# Substitutions in a helical minibinder against a Mycobacterium haemophilum membrane protein

The starting design was an 80-residue minibinder that laid two helices across the strands of a membrane protein from Mycobacterium haemophilum. All structures and binding outcomes here are model predictions, not experimental findings.

Target: MNWTTVAGSLATCVMTIAATPAAPLPSAHAKNGDTHVTGEGLEQTLDCNDSTLMVDGTANIVTAKGTCWAVTLMGSSNTVIADTVINDITVYGWDQTVFFHNGEPFIKDRGRELGMVNRLQRVPG

Starting binder: QKKEKRKAGFGAAGNAKTNRRGRFLEFRKAFRALDKEAEKLIKAIKSASSKQRKILKKKIIKIFKKMYKVFDEFMAAEAA

A model of the two together, with the target as the first chain:
Amino acid sequence: MNWTTVAGSLATCVMTIAATPAAPLPSAHAKNGDTHVTGEGLEQTLDCNDSTLMVDGTANIVTAKGTCWAVTLMGSSNTVIADTVINDITVYGWDQTVFFHNGEPFIKDRGRELGMVNRLQRVPG
Amino acid sequence: QKKEKRKAGFGAAGNAKTNRRGRFLEFRKAFRALDKEAEKLIKAIKSASSKQRKILKKKIIKIFKKMYKVFDEFMAAEAA
Repeated sequence: MNWTTVAGSLATCVMTIAATPAAPLPSAHAKNGDTHVTGEGLEQTLDCNDSTLMVDGTANIVTAKGTCWAVTLMGSSNTVIADTVINDITVYGWDQTVFFHNGEPFIKDRGRELGMVNRLQRVPG
Repeated sequence: QKKEKRKAGFGAAGNAKTNRRGRFLEFRKAFRALDKEAEKLIKAIKSASSKQRKILKKKIIKIFKKMYKVFDEFMAAEAA
């Protein structure tokens, strides 16, 4: 069960990211603006195209191909599966899931101190 | 499946008279200000008593709802 793929942990020496831009400015750095999904129970596949993916609503499932500058989730029970996230993943609300394969984004879980459970993590594949 | 988010915003922001770039910048400013307000309260939770923590959590949730509303209103105006 072990994928010795270097893509995992060591190549991500994320210490450098955490030490430098601790607080990225989400809107100021997205070069292609925003990509928006708003709905209830939608399923979409889209190309992030270096934009900030913003998802609002309930129970939406978004597969984000390409590179997202950032991912922002609002509402509840939304799921994003992203290829690459560069700058940050920011989540408001609860029961949100972001799985991403590449990138070293800064994680801002605004619900954690409220006891809201969100699942924001890099995954293999 | 409550689809009220789109219909509610159709007449919100006069389409022809509004500078679209200006509206986007105003939305971003308002959204960021609410996030900063929430961050301040979230930081206060760490040193709050259990009673104060409950009060702060309710305030933060209200801020999240305002952020959702600001975003949805902007989206409704852009769709018009």

In the middle of the interface, binder F27, F31, Y68 and F71 covered a patch formed by target M54, M74 and Y92. At one end, binder F24, R28, F74 and M75 met target D34 and H36. At the other, binder D35 and E39 paired with target R110, while I42, I45, K57, I60, I61 and F64 of the binder gathered around the target's R110, E113, L114 and M116. Each mutant was made from the best design so far, the incumbent, and compared with it.

## I42->L

I42->L ranked higher than the starting design and became the incumbent. In helix 1, the isoleucine had touched target R110 and E113. Leucine kept R110 and exchanged E113 for L114 as the pose shifted. Moving the branch one carbon outward probably let this nonpolar side chain reach a better-matched partner.

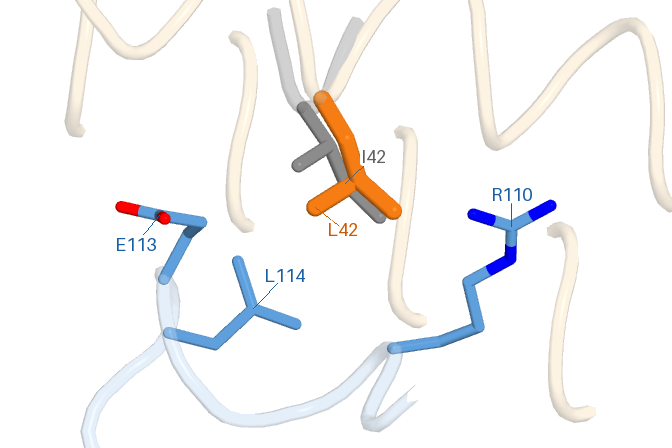
I42->L with the old side chain in gray, the new one in orange, and target R110, E113 and L114 in blue. These views use one predicted model apiece and draw its polar contacts as dashes; the text counts only contacts that most of the models share.

## F64->Y

F64->Y underperformed badly in silico and was dropped. The helix 2 phenylalanine had nestled among target Y92, R110, L114 and M116, and the mutant could not be placed reliably. Tyrosine adds only a hydroxyl, so this site may lack either the room or a hydrogen-bond partner for one.

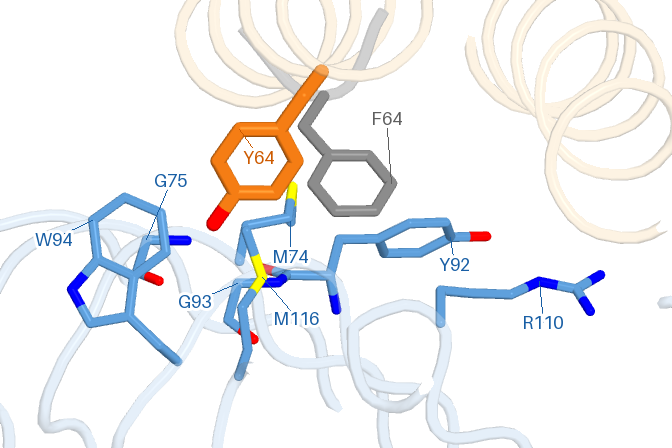
F64->Y laid onto the earlier pose, with target Y92, W94, R110 and M116.

## L42->R + K57->Q + Y68->M + D72->E

The mutant L42->R + K57->Q + Y68->M + D72->E was far inferior by the score. Binder L42 and K57 had both contacted target L114, while binder Y68 lay against target M74, G75 and Y92 and hydrogen-bonded to the Y92 backbone. Glutamate at 72 preserved a negative charge that had sat near target D56. No dependable pose emerged, and the loss could not be divided among the substitutions.

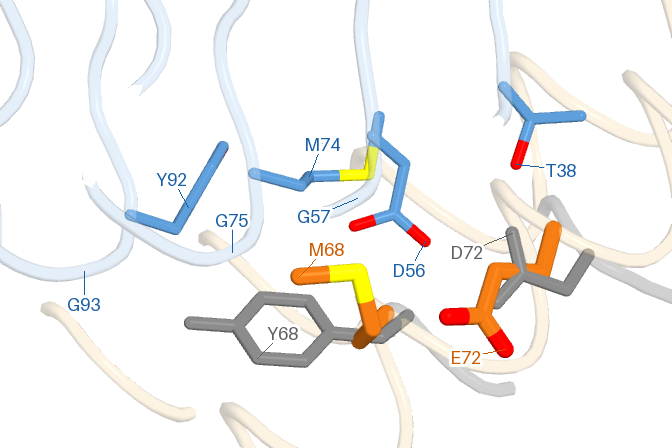
Y68->M + D72->E laid onto the earlier pose, with target D56, M74, G75 and Y92.

## E4->N + F24->V + F31->L + L42->F

E4->N + F24->V + F31->L + L42->F ranked lower than the incumbent. The binder's loop residue E4 had no lasting partner, but F24 had rested on target D34, and F31 on target M54, M74 and Y92. Shrinking those rings may have cost contact surface, and phenylalanine at 42 may have crowded target R110 and L114. The uncertain pose left both possibilities open.

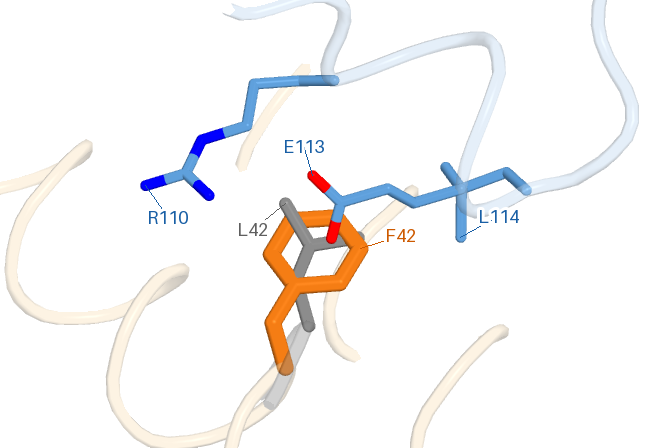
L42->F with target R110, E113 and L114.

## K57->Q

On its own, K57->Q ranked far lower. In the incumbent, this helix 2 lysine lay along target L114 and hydrogen-bonded to its backbone; with glutamine, the binder's placement became unreliable. The shorter, neutral side chain may have been unable to do both jobs. This substitution alone could have accounted for the earlier loss in the combination containing it.

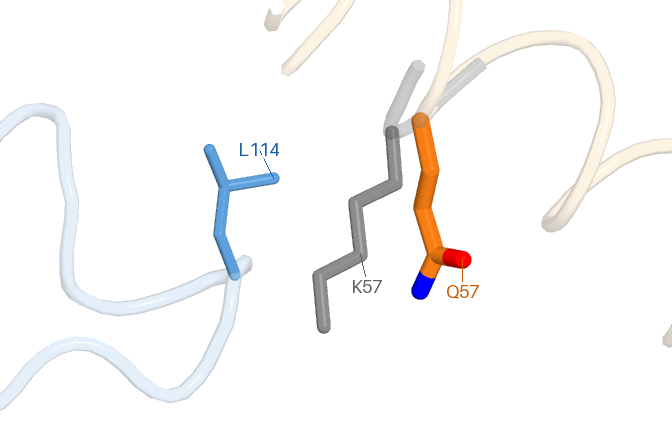
K57->Q laid onto the earlier pose, beside target L114.

## D35->N

By the score, D35->N was far inferior. The helix 1 aspartate had touched and hydrogen-bonded to target Y92 and formed a salt bridge with target R110. The mutant gave no trustworthy pose. Asparagine has nearly the same shape and can still hydrogen-bond, which points to the negative charge as the important feature.

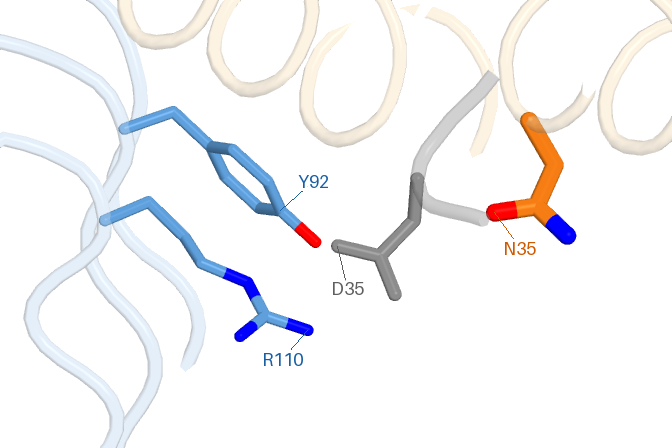
D35->N laid onto the earlier pose, with target Y92 and R110.

## I45->T

I45->T underperformed the incumbent by a wide margin in silico. This helix 1 isoleucine had only grazed target E113 and L114, so its contacts did not explain the loss or the uncertain pose that followed. A smaller, more polar residue may have disturbed the packing between the binder's own helices.

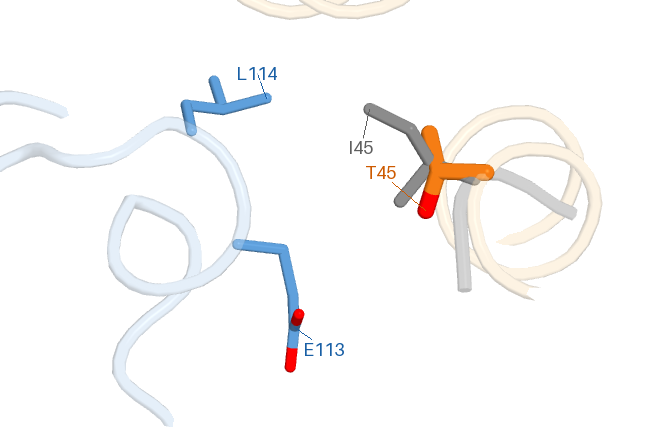
I45->T laid onto the earlier pose, with target E113 and L114.

## F71->L

With F71->L, the design ranked far lower. From helix 2, the ring had spanned target H36, M54, D56 and M74, and the leucine version could not be positioned with confidence. Hydrophobicity alone seemed insufficient, as a broad, flat ring can bridge neighbouring strands in a way leucine probably cannot.

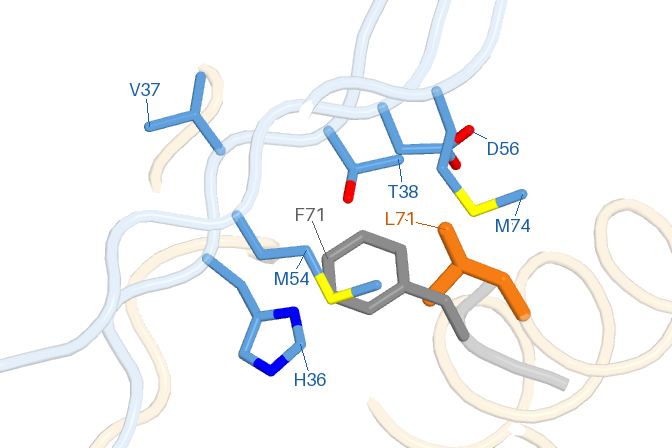
F71->L with target H36, M54, D56 and M74.

## K57->L

K57->L was much inferior by the score. Leucine offered a nonpolar surface for target L114 but no side-chain donor for its backbone, and no reliable pose was found. Together with the glutamine result, this suggested that the position needed lysine's reach, its charge or both.

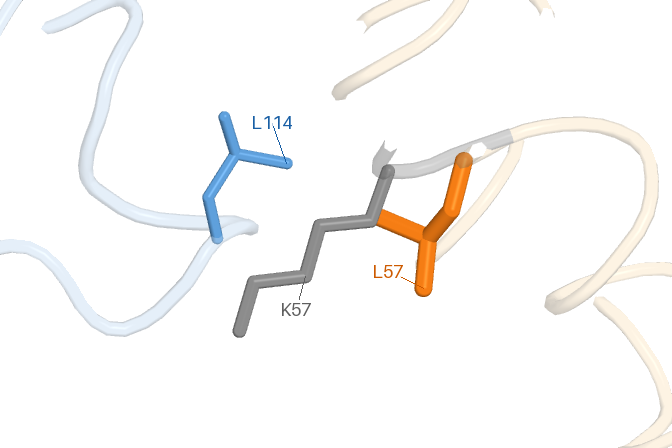
K57->L laid onto the earlier pose, beside target L114.

## A8->Q

A8->Q ranked about level with the incumbent and was not kept. Although the pose shifted, neither side chain at this binder loop position held a consistent contact with the target, which fitted the neutral result.

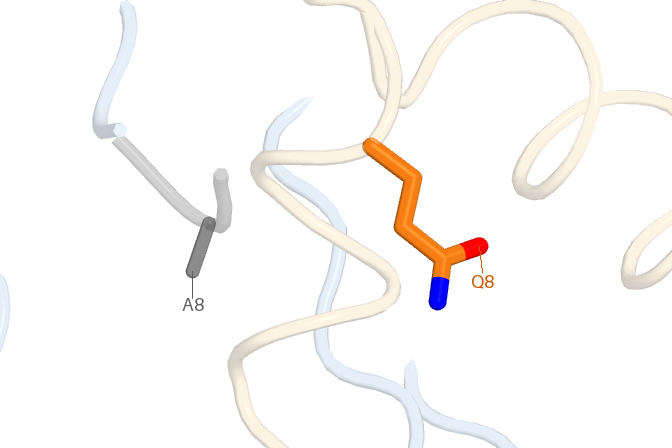
A8->Q with the old binder laid onto the new pose and no target residue near enough to draw.

## E4->A

E4->A made essentially no difference in silico, so the incumbent still carried only I42->L. The pose moved, but neither glutamate nor alanine engaged the target persistently. The charge at this loop position appeared dispensable.

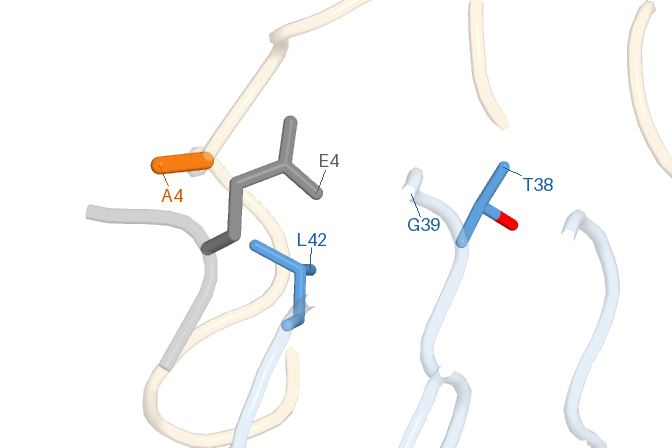
E4->A with the target's T38, G39 and L42.

## I61->M

I61->M outperformed the incumbent in silico and was carried forward. Both side chains reached from helix 2 to target M116. Elsewhere, binder F64 lost touch with M116, and binder Y68 lost its hydrogen bond to the backbone of target Y92. Flexible, unbranched methionine may have fitted M116 more comfortably, but the contacts alone did not explain the gain.

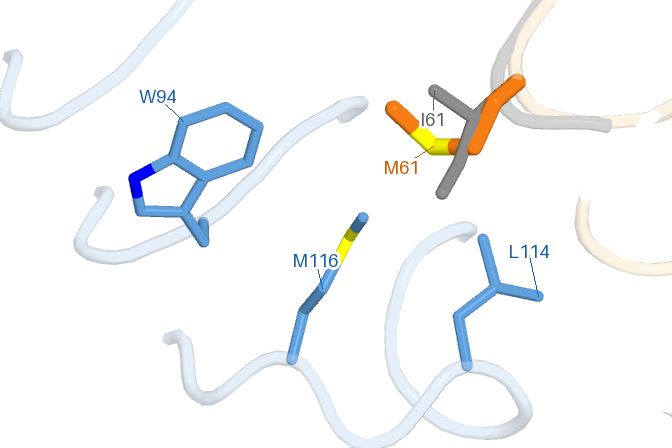
I61->M with target W94, L114 and M116.

## F71->L in the M61 background

Repeated with binder M61 in place, F71->L again ranked far lower. The incumbent's ring still covered target H36, M54, D56 and M74, and leucine once more left the placement uncertain. Seeing this in two backgrounds strengthened the case for an aromatic side chain here.

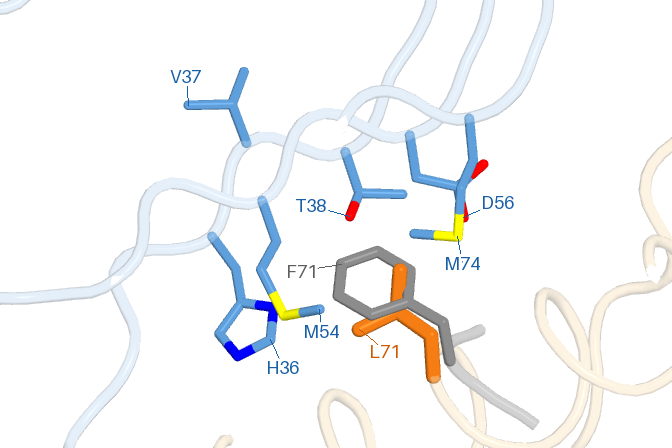
F71->L with target H36, T38, M54, D56 and M74.

## F74->Y + M75->L

The pair F74->Y + M75->L was superior by the score, and both substitutions were kept. These positions, near the end of helix 2, contacted target H36 before and after, while binder R28 gained a contact with target M54. A subtle reseating could explain the improvement, though neither substitution was tested alone.

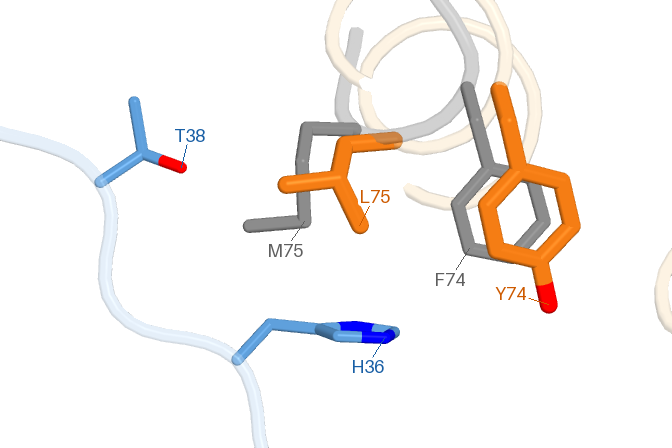
F74->Y + M75->L with target H36 and T38.

## F24->W

F24->W ranked higher and joined the incumbent. In helix 1, phenylalanine had lain against target G33 and D34. In a shifted pose, tryptophan kept both, reached target H29 and hydrogen-bonded to D34. The indole probably suited this polar edge because it combines a larger surface with an NH donor.

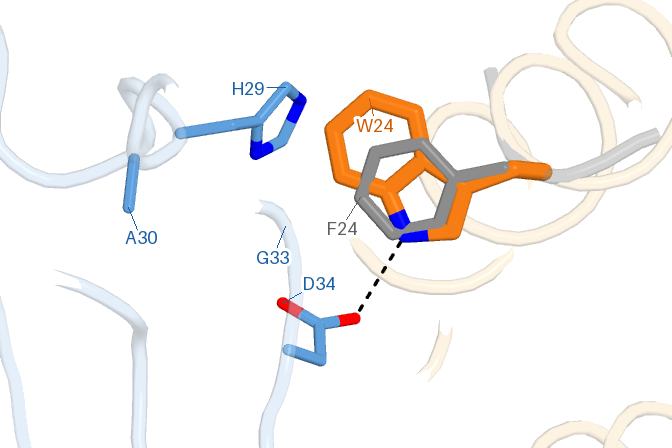
F24->W with target H29, G33 and D34.

## G11->S + N15->H + I60->V + L75->Y

In silico, G11->S + N15->H + I60->V + L75->Y outperformed the incumbent and replaced it. Binder G11 had brushed target T38 and binder N15 had hydrogen-bonded to target T35, whereas their replacements had no regular partner. Valine at 60 retained the contact with target L114. Tyrosine at 75 kept target H36 and also reached target D34, forming a hydrogen bond.

As the pose shifted, binder Y68 gained a contact with target D56 and a hydrogen bond to the backbone of target G93, while binder R53 lost its bond to the backbone of target E113. The new tyrosine offered a plausible explanation, but no mutant isolated it.

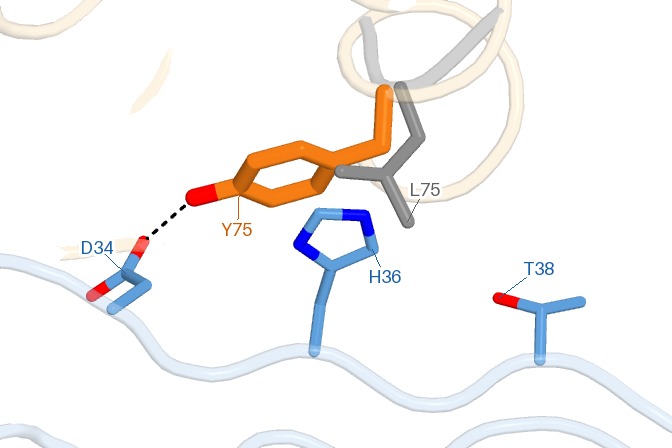
L75->Y with target D34, H36 and T38.

## W24->N

W24->N was inferior by the score and was discarded. Tryptophan had contacted target H29 and bonded to target D34, but asparagine held neither. The pose moved, and binder R28, Y68 and Y75 lost their packing against target M54, D56 and D34, respectively. A donor without the ring's bulk and reach was apparently not enough.

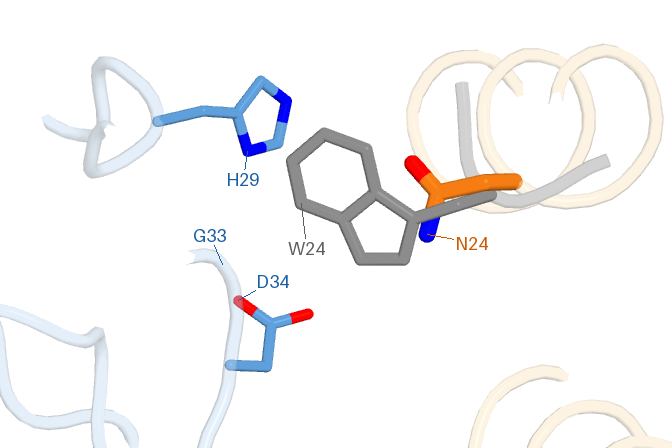
W24->N with target H29, G33 and D34.

## R28->V + I45->L + K46->A + F64->I

R28->V + I45->L + K46->A + F64->I ranked far lower. It removed the charges behind two salt bridges, from binder R28 to target D34 and from binder K46 to target E113. It also reshaped position 45 beside E113 and took away the ring that met target Y92, R110 and L114. The resulting pose was unreliable, and any of these changes could have contributed.

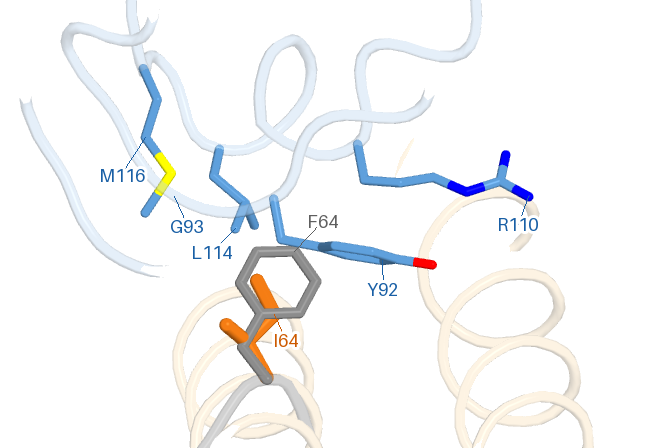
F64->I laid onto the earlier pose, with target Y92, R110, L114 and M116.

## K5->N + K7->R + R28->Y + K46->L

The mutant K5->N + K7->R + R28->Y + K46->L underperformed heavily in silico and was not kept. The two loop positions had no stable target contact before or after. Tyrosine at 28 merely skimmed target A28, giving up arginine's contacts with target H29 and M54 and its salt bridge to D34. Leucine at 46 still touched target E113 but could not pair with its charge.

In the shifted pose, binder L42 gained target E113, but binder R32 approached the like-charged target K108, and binder F31 and Y68 lost target T72 and D56, respectively. The missing salt bridges were a likely cause, although their effects were not separated from the rest.

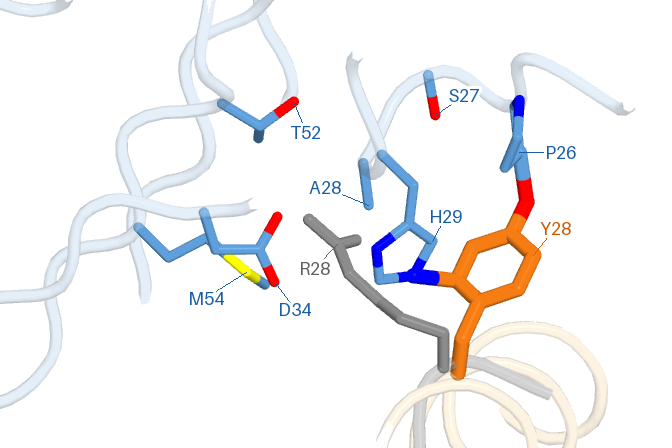
R28->Y with target A28, H29, D34 and M54.

## The final design

The best design carried G11->S + N15->H + F24->W + I42->L + I60->V + I61->M + F74->Y + M75->Y, the last by way of leucine. It ranked far higher than the start, and its interface was predicted with confidence.

Final binder: QKKEKRKAGFSAAGHAKTNRRGRWLEFRKAFRALDKEAEKLLKAIKSASSKQRKILKKKVMKIFKKMYKVFDEYYAAEAA

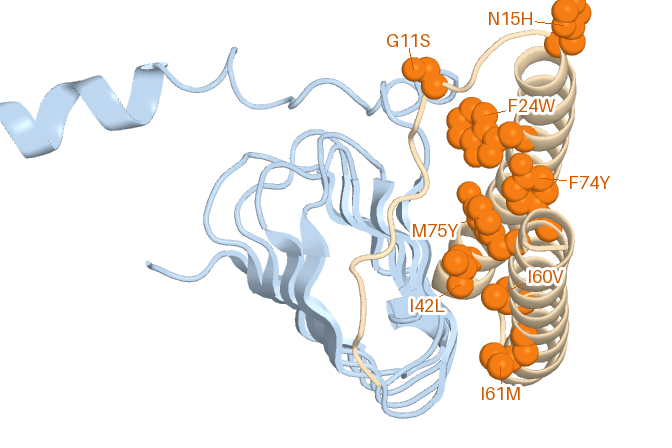
The whole final complex, with the target in pale blue, the binder in pale orange and the side chains that differ from the start as orange spheres.

## What this target wants from a binder

The predictions favored an aromatic centre, with binder F31, Y68 and F71 over the target's M54, M74 and Y92 patch, and binder F64 between target Y92 and L114. Around target L114 and M116, they favored nonpolar side chains of particular shapes: leucine at binder position 42 and methionine at 61, with isoleucine retained at 45. At the opposite end, they favored large rings able to donate a hydrogen bond to target D34, clearly for binder W24 and more tentatively for Y75.

Complementary charges framed this centre in the models. Binder D35 and E39 paired with target R110, binder R28 with target D34, and binder K46 with target E113, although of these only D35 was tested alone. Lysine was also preferred at binder position 57, beside target L114.

The predictions argued against neutralizing binder D35, replacing K57 with glutamine or leucine, putting threonine at 45, adding a hydroxyl to F64, or trading the rings at 24 and 71 for smaller side chains.